Scientist: The target is a Nudix hydrolase domain-containing protein from Chloroflexota: MTWRPSAYGLCFDDQGRVLLLDNTYNGRCEFPGGGVEIWESLSEAVVREVWEETGLYVTIGRMFHTQEAFYLTPGGSHWHVLQHYFFVTVDGGDLRDSIIPGEYAQNPHWADTHTLQPDDLTIGWDALQVALSQR

The starting design is an 83-residue minibinder: MKAIVELREAGDKVWAVVRTKDDAGKQHPPEVVEITEADAEEIRALADRYGLPQDPEGPYGHYSAFVDQPAALAELLAILARN

Computed backbone of the complex, before any changes:
């Protein structure tokens, strides 16, 4: 059993869309984000993950939601994941696929929040509802 | 300058993903290098020789090591430069 801090960025445009990635393993979508390196803060991890996965430069906003999950990894490890959700704002870059080899999160795109359903997201549906109520 | 090196297998290839942080605290874009299995074993051995913090299952479920000594970093970069 291993503790895993994770951090995600929710980025909205002025048309009611949110930045998502396709999860090529399970066919759902995810917010950009992931694990936190030992040497970085949660906000630093969000900025790094957004760039690695999408090519966008973002300014970190406030943390607005936290959540926990329990995963059994494909390798048989039990993870207790601490999820932290931040608002982020685009300040540059161009969308492109992840630069990380073997990364299952691909095809960054803007998704209309009005058409999303809970089953469209691997995680973060509650975070999305909180974010929408606060913007 | 400090680095985290992550070793990944993707497809039939082995990769090193190197994330660096300079002395001012700025993180740089990761360097992604295809390496050999022998190079991956040298990197693990390097971490052992210098007593570097390492995790067989890092934040993404892959081996990682924290390269916080200048001599170790120089050896890591030399290994990567062969590819």
């Amino acid at each position: 059993m291993t503790w895993r801090p994770s951090a995600y960025g929710l980025c909205f445009d002025d048309q009611g869309r949110v930045l998502l990635l396709d999860n090529t393993y399970n066919g759902r979508c995810e917010f950009p984000g992931g694990g936190v390196e030992i040497w970085e803060s949660l906000s630093e991890a969000v900025v790094r993950e957004v760039w690695e996965e999408t090519g966008l430069y973002v300014t970190i906003g406030r943390m607005f939601h936290t959540q926990e999950a329990f995963y059994l990894t494909p390798g048989g490890s039990h993870w207790h994941v601490l999820q932290h959700y931040f608002f982020v704002t685009v300040d540059g870059g161009d969308l492109r696929d992840s630069i990380i080899p073997g990364e299952y999160a691909q095809n960054p795109h803007w998704a209309d929040t009005h058409t999303l359903q809970p089953d469209d997201l691997t995680i973060g549906w509650d975070a999305l509802q909180v974010a929408l109520s606060q913007r | 300058m400090k680095a985290i090196v992550e070793l990944r297998e993707a497809g039939d290839k082995v990769w090193a993903v190197v994330r660096t942080k300079d002395d001012a605290g700025k993180q740089h874009p990761p360097e992604v290098v295809e390496i050999t299995e022998a190079d991956a074993e040298e990197i693990r051995a390097l971490a052992d020789r210098y007593g570097l913090p390492q995790d067989p299952e890092g934040p993404y479920g892959h081996y990682s090591a924290f390269v916080d000594q200048p001599a170790a970093l120089a050896e890591l970069l030399a290994i990567l430069a062969r590819n």

Where do they meet?

Colleague: Binder K2, I4, K21 and F66 gather around W39 in a target loop. Binder R8, A10, W15 and V32 cover another target loop, at I100 and P101. Binder R19, P29 and P30 face the target helix bearing R48, W51 and E52, while the binder loop from E57 to Y60 reaches target residues including R4, G35 and W79. All structures and binding effects here come from computation rather than measurement.

Scientist: Is there any binding penalty from R8Y?

Colleague: Yes, a large predicted penalty. On the binder's first strand, R8 lies against target I100 and hydrogen-bonds to the backbone of target P101. A rigid tyrosine ring may fit poorly where a flexible arginine sat, but this candidate cannot be placed reliably on the target, so its contacts are unknown.

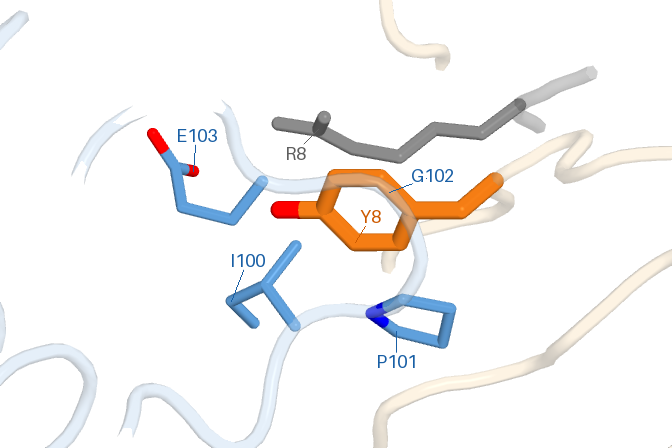
R8Y near target I100, P101, G102 and E103, with the old side chain gray, the new one orange and target residues blue. Dashes in these pictures mark polar contacts in a single prediction; only those that persist from model to model count as bonds in the text.

Scientist: If the running best acquires R8M instead, which way would binding move?

Colleague: Downward, the prediction says. Methionine touches target I100 and P101, but its side chain cannot donate arginine's hydrogen bond, and binder Y60 stops resting against target G35. A long, greasy side chain apparently does only part of arginine's job.

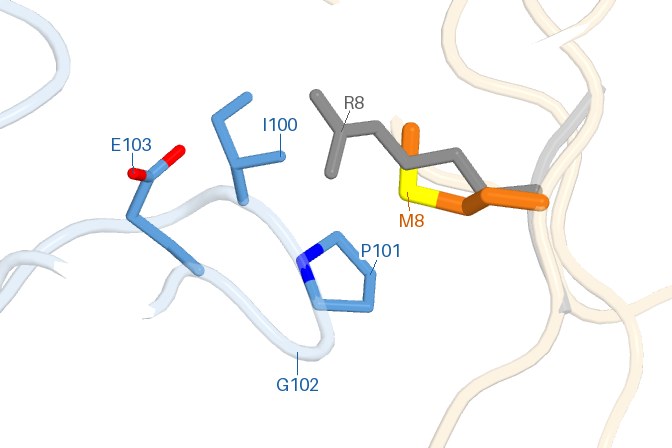
R8M beside target I100, P101, G102 and E103.

Scientist: True or false: R19E weakens binding.

Colleague: True, it is predicted to become far weaker. R19, on the binder's second strand, forms salt bridges with target E37 and E52, despite lying near the positive target R48. Reversing its charge probably sets up repulsion from both glutamates, though no dependable bound structure emerges to show it.

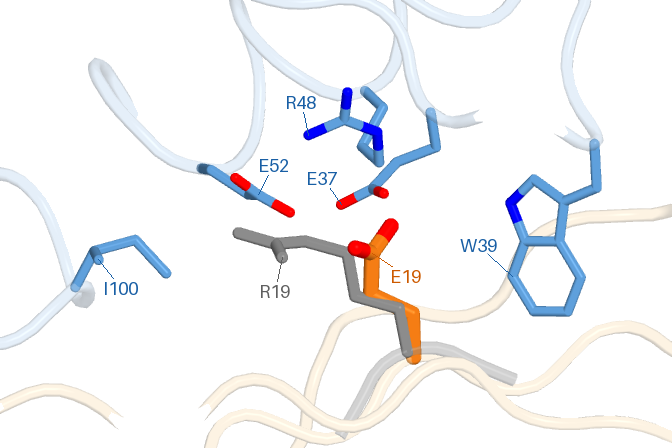
R19E overlaid on the earlier pose, with target E37, W39, R48, E52 and I100.

Scientist: Does R19A carry a binding penalty?

Colleague: Yes, a heavy one is predicted. Alanine touches target W39 but gives up both salt bridges. Binder Q27 also loses its hydrogen bond to target E40, and binder P30 its contact with target W51. Since a neutral residue also fares badly, arginine's charge and reach seem to be valuable in themselves.

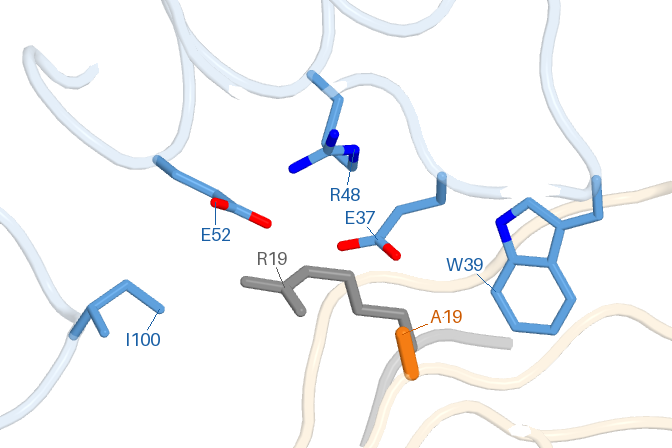
R19A among target E37, W39, R48, E52 and I100.

Scientist: Suppose the running best takes on A3I/V17L. Where does binding go?

Colleague: It is expected to fall. On the binder's second strand, L17 settles against target I100, which valine only grazed. On the first, I3 loses alanine's faint contact with target W39. Hydrogen bonds from binder Q27 to target W39 and binder Y60 to target R48 disappear, and binder E6 nears the like-charged target E37. The added bulk may shift the fit, but neither mutation can be blamed alone.

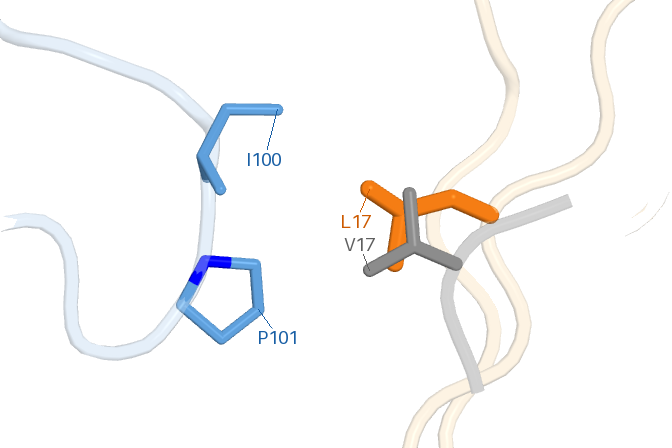
V17L next to target I100 and P101.

Scientist: True or false: R8I makes a weaker binder.

Colleague: True, modelled binding weakens. Isoleucine hardly reaches target I100 and P101, arginine's hydrogen bond is gone, and binder A10 loses contact with target P101. Tyrosine, methionine and isoleucine all fall short, suggesting that this position suits a long, flexible side chain with a positive tip.

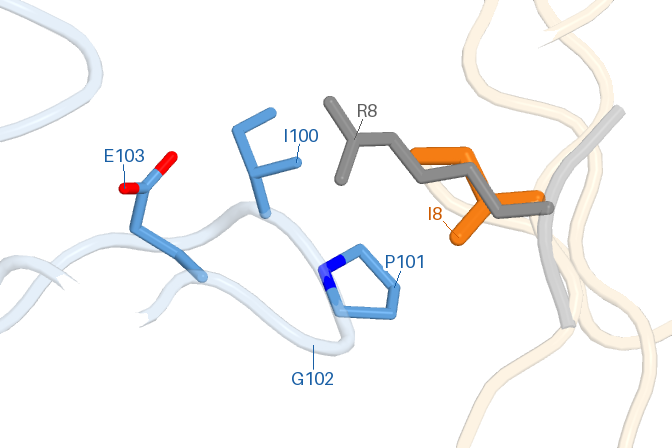
R8I alongside target I100, P101, G102 and E103.

Scientist: Any cost to binding from P30R?

Colleague: Yes, a steep computed cost. P30 sits in a binder loop, nestled against target W51, E52 and I99. Proline is compact and restrains the backbone, and arginine may disrupt both the fit and the loop's shape. This candidate's placement is too uncertain to say more.

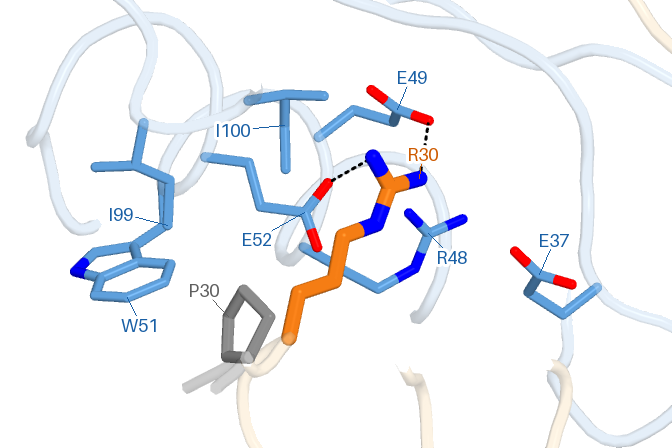
P30R with nearby target residues, including R48, W51, E52 and I99.

Scientist: If the running best picks up G25F, in which direction does binding move?

Colleague: Down, according to the prediction. This binder loop glycine just brushes target E44. Phenylalanine finds no lasting partner, and binder Q27 loses its hydrogen bond to target W39. The loop may need glycine's backbone freedom. The starting design remains the running best.

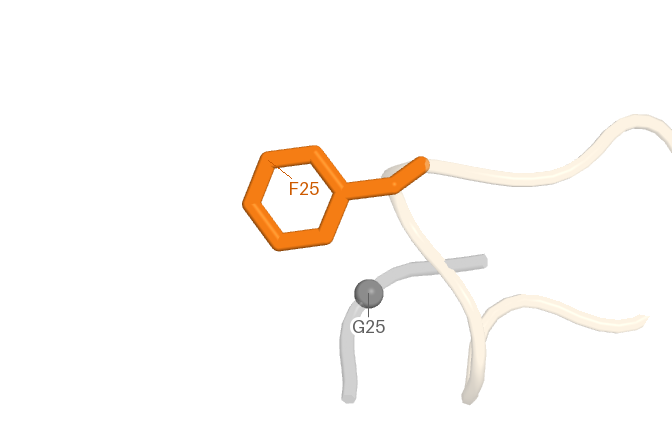
G25F with the old binder overlaid on the new pose and no target residue close enough to draw.

Scientist: True or false: P59E loosens the binder's hold.

Colleague: False, it is predicted to bind more strongly and becomes the running best. The loop proline lay against target G35, V36 and E37. Glutamate occupies a different patch, hydrogen-bonding to target Y71, lying against Y71, T73 and W79, and making a backbone-to-backbone hydrogen bond with target G75. Binder Y60 now meets target P74 and Y104. This new seating appears to outweigh the losses, which include binder R19's salt bridge to target E37.

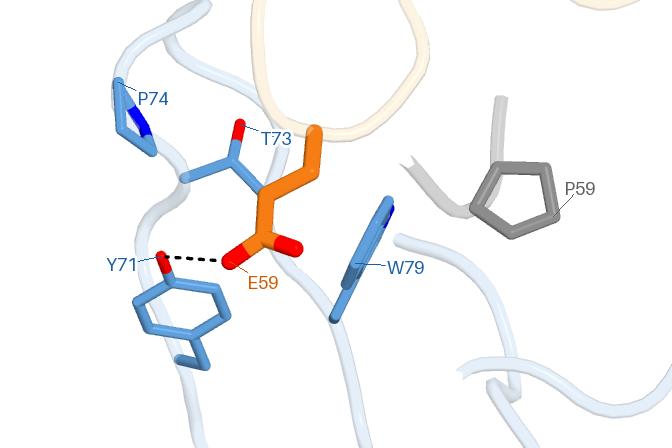
P59E with the old binder overlaid on the new pose, near target Y71, T73, P74 and W79.

Scientist: Any binding penalty from adding W15F/V32I?

Colleague: None; it's a predicted bonus, and both mutations carry forward. On the binder's second strand, F15 keeps tryptophan's contact with target P101. On the third, I32 keeps valine's contact with that proline and also reaches target I99. Binder Y60 gains a hydrogen bond to target N23, while binder R8 trades its hydrogen bond to target P101 for packing, so that bond seems dispensable here. The pair plausibly fits this hydrophobic loop better, but their contributions cannot be separated.

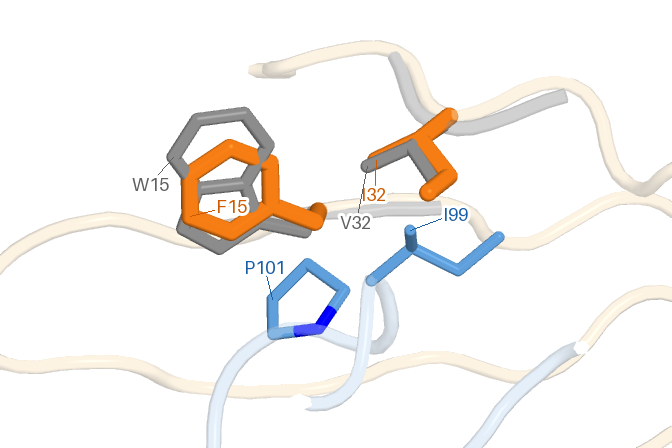
W15F/V32I beside target I99 and P101.

Scientist: Imagine the running best with E59A/Y60N. Which way does binding go?

Colleague: Probably nowhere; predicted binding stays about flat, and the pair is not kept. Binder E59 engaged the patch around target Y71, and binder Y60 touched target N23, Y25, P74 and Y104. Both replacements turn to target G35, alanine touching it and asparagine hydrogen-bonding to its backbone. Binder R19 also regains its salt bridge with target E37. This alternative arrangement seems to compensate for what is lost.

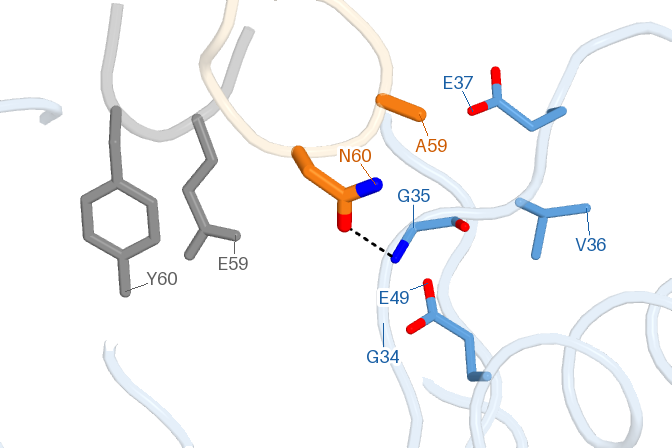
E59A/Y60N with the old binder overlaid on the new pose, near target G34, G35, V36, E37 and E49.

Scientist: True or false: P30F/G58L weakens binding.

Colleague: True, and by a wide predicted margin. Binder F30 retains proline's contact with target I99 but not E52, while L58, in another binder loop, leans on target W79, which glycine scarcely reached. Binder P29 comes away from target W51, and binder Q27 loses its hydrogen bond to target E40. P30R makes the missing proline a reasonable suspect, but G58L could also contribute.

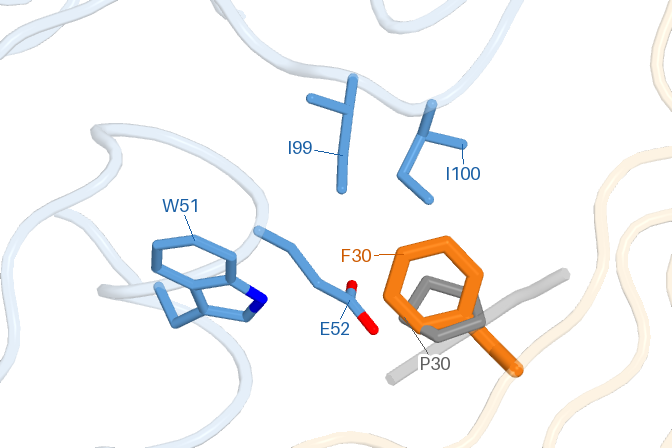
P30F near target W51, E52, I99 and I100.

Scientist: Does binding pay a price for P53L?

Colleague: None is predicted, and no bonus either, so P53 stays. Neither residue at this binder loop position holds a contact with the target. Binder E59 stops packing against target T73, apparently with little consequence.

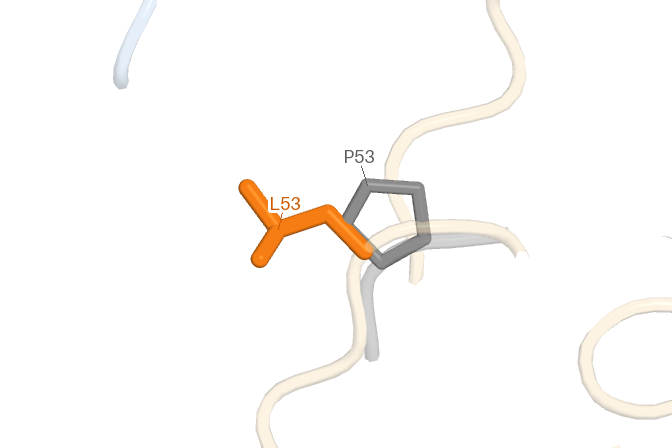
P53L, with no target residue near enough to draw.

Scientist: Were the running best to acquire H62E, where would binding head?

Colleague: Upward, by the prediction, making this candidate the running best. Position 62 is on the binder's fourth strand, and neither histidine nor glutamate steadily touches the target. Nearby, the backbones of binder E57 and E59 gain hydrogen bonds to target R4 and T73, respectively, while binder Y60 loses its bond to target N23. The effect may pass through that loop, but direct contacts don't explain it.

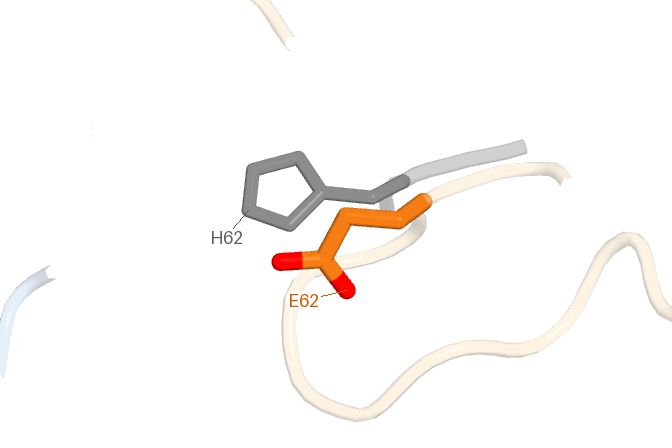
H62E, with no target residue within drawing range.

Scientist: True or false: E59I makes the design a weaker binder.

Colleague: True, computed binding drops sharply, so E59 stays. Isoleucine keeps only the contact with target W79, losing the hydrogen bond to target Y71 and the backbone-mediated bonds to target T73 and G75. Binder E57 also lets go of target R4. A branched, nonpolar residue may be unable to support this arrangement, and it does not take up the alternative at target G35 seen with proline or E59A/Y60N.

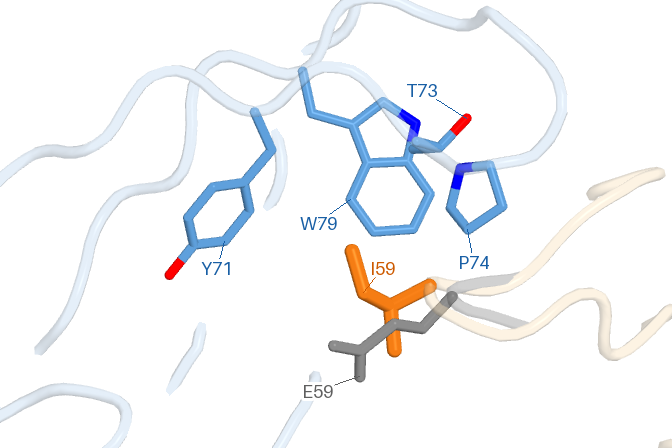
E59I beside target Y71, T73, P74 and W79.

Scientist: Is there a binding penalty from V17A?

Colleague: Neither a penalty nor a bonus is expected, and V17 is retained. This second-strand valine only skims target I100 and P101, so probably little is lost when alanine falls short of them. Binder I32 also loses contact with target I99, without evident cost.

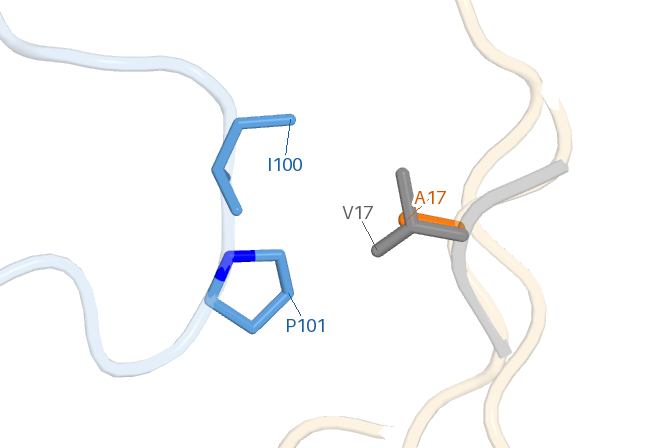
V17A near target I100 and P101.

Scientist: Which design comes out best overall?

Colleague: The one carrying W15F/V32I/P59E/H62E. It is predicted to bind far better than the starting design, with a confidently modelled interface. Its sequence is: MKAIVELREAGDKVFAVVRTKDDAGKQHPPEIVEITEADAEEIRALADRYGLPQDPEGEYGEYSAFVDQPAALAELLAILARN

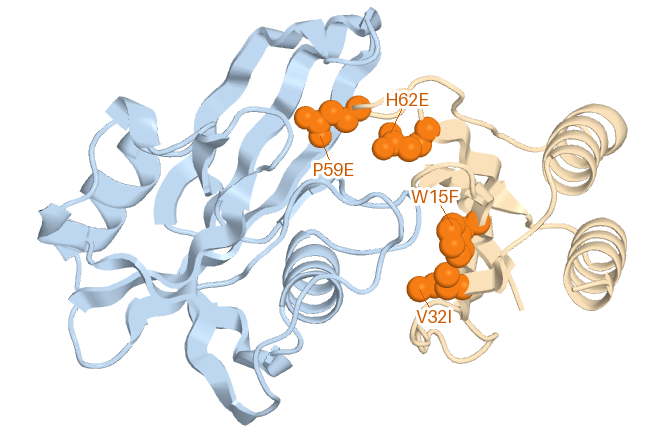
The final complex, with the target pale blue, the binder pale orange and the W15F/V32I/P59E/H62E side chains as orange spheres.

Scientist: So what does this target want from a binder?

Colleague: The predictions favor arginine at binder positions 8 and 19. In the final design, R8 lies along target I100 and pairs with target E103, while R19 pairs with target E52. They also favor a compact proline at binder position 30, and hydrophobic cover for target I99 and P101, supplied by binder F15 and I32 together. Binder K2, I4, K21 and F66 still surround target W39, though no mutation tests them.

At binder position 59, glutamate is favored for reaching target Y71 and W79, with binder Y60 set against target Y25, P74 and Y104, although E59A/Y60N fares comparably before H62E is added. Glutamate is also preferred at binder position 62, apparently indirectly, while positions 17 and 53 tolerate alanine and leucine, respectively.

The predictions argue against removing or reversing the binder's charge at 19, placing hydrophobic or aromatic residues at 8, putting isoleucine at 59, and adding bulk at 25, at 30, or at 3 and 17 together.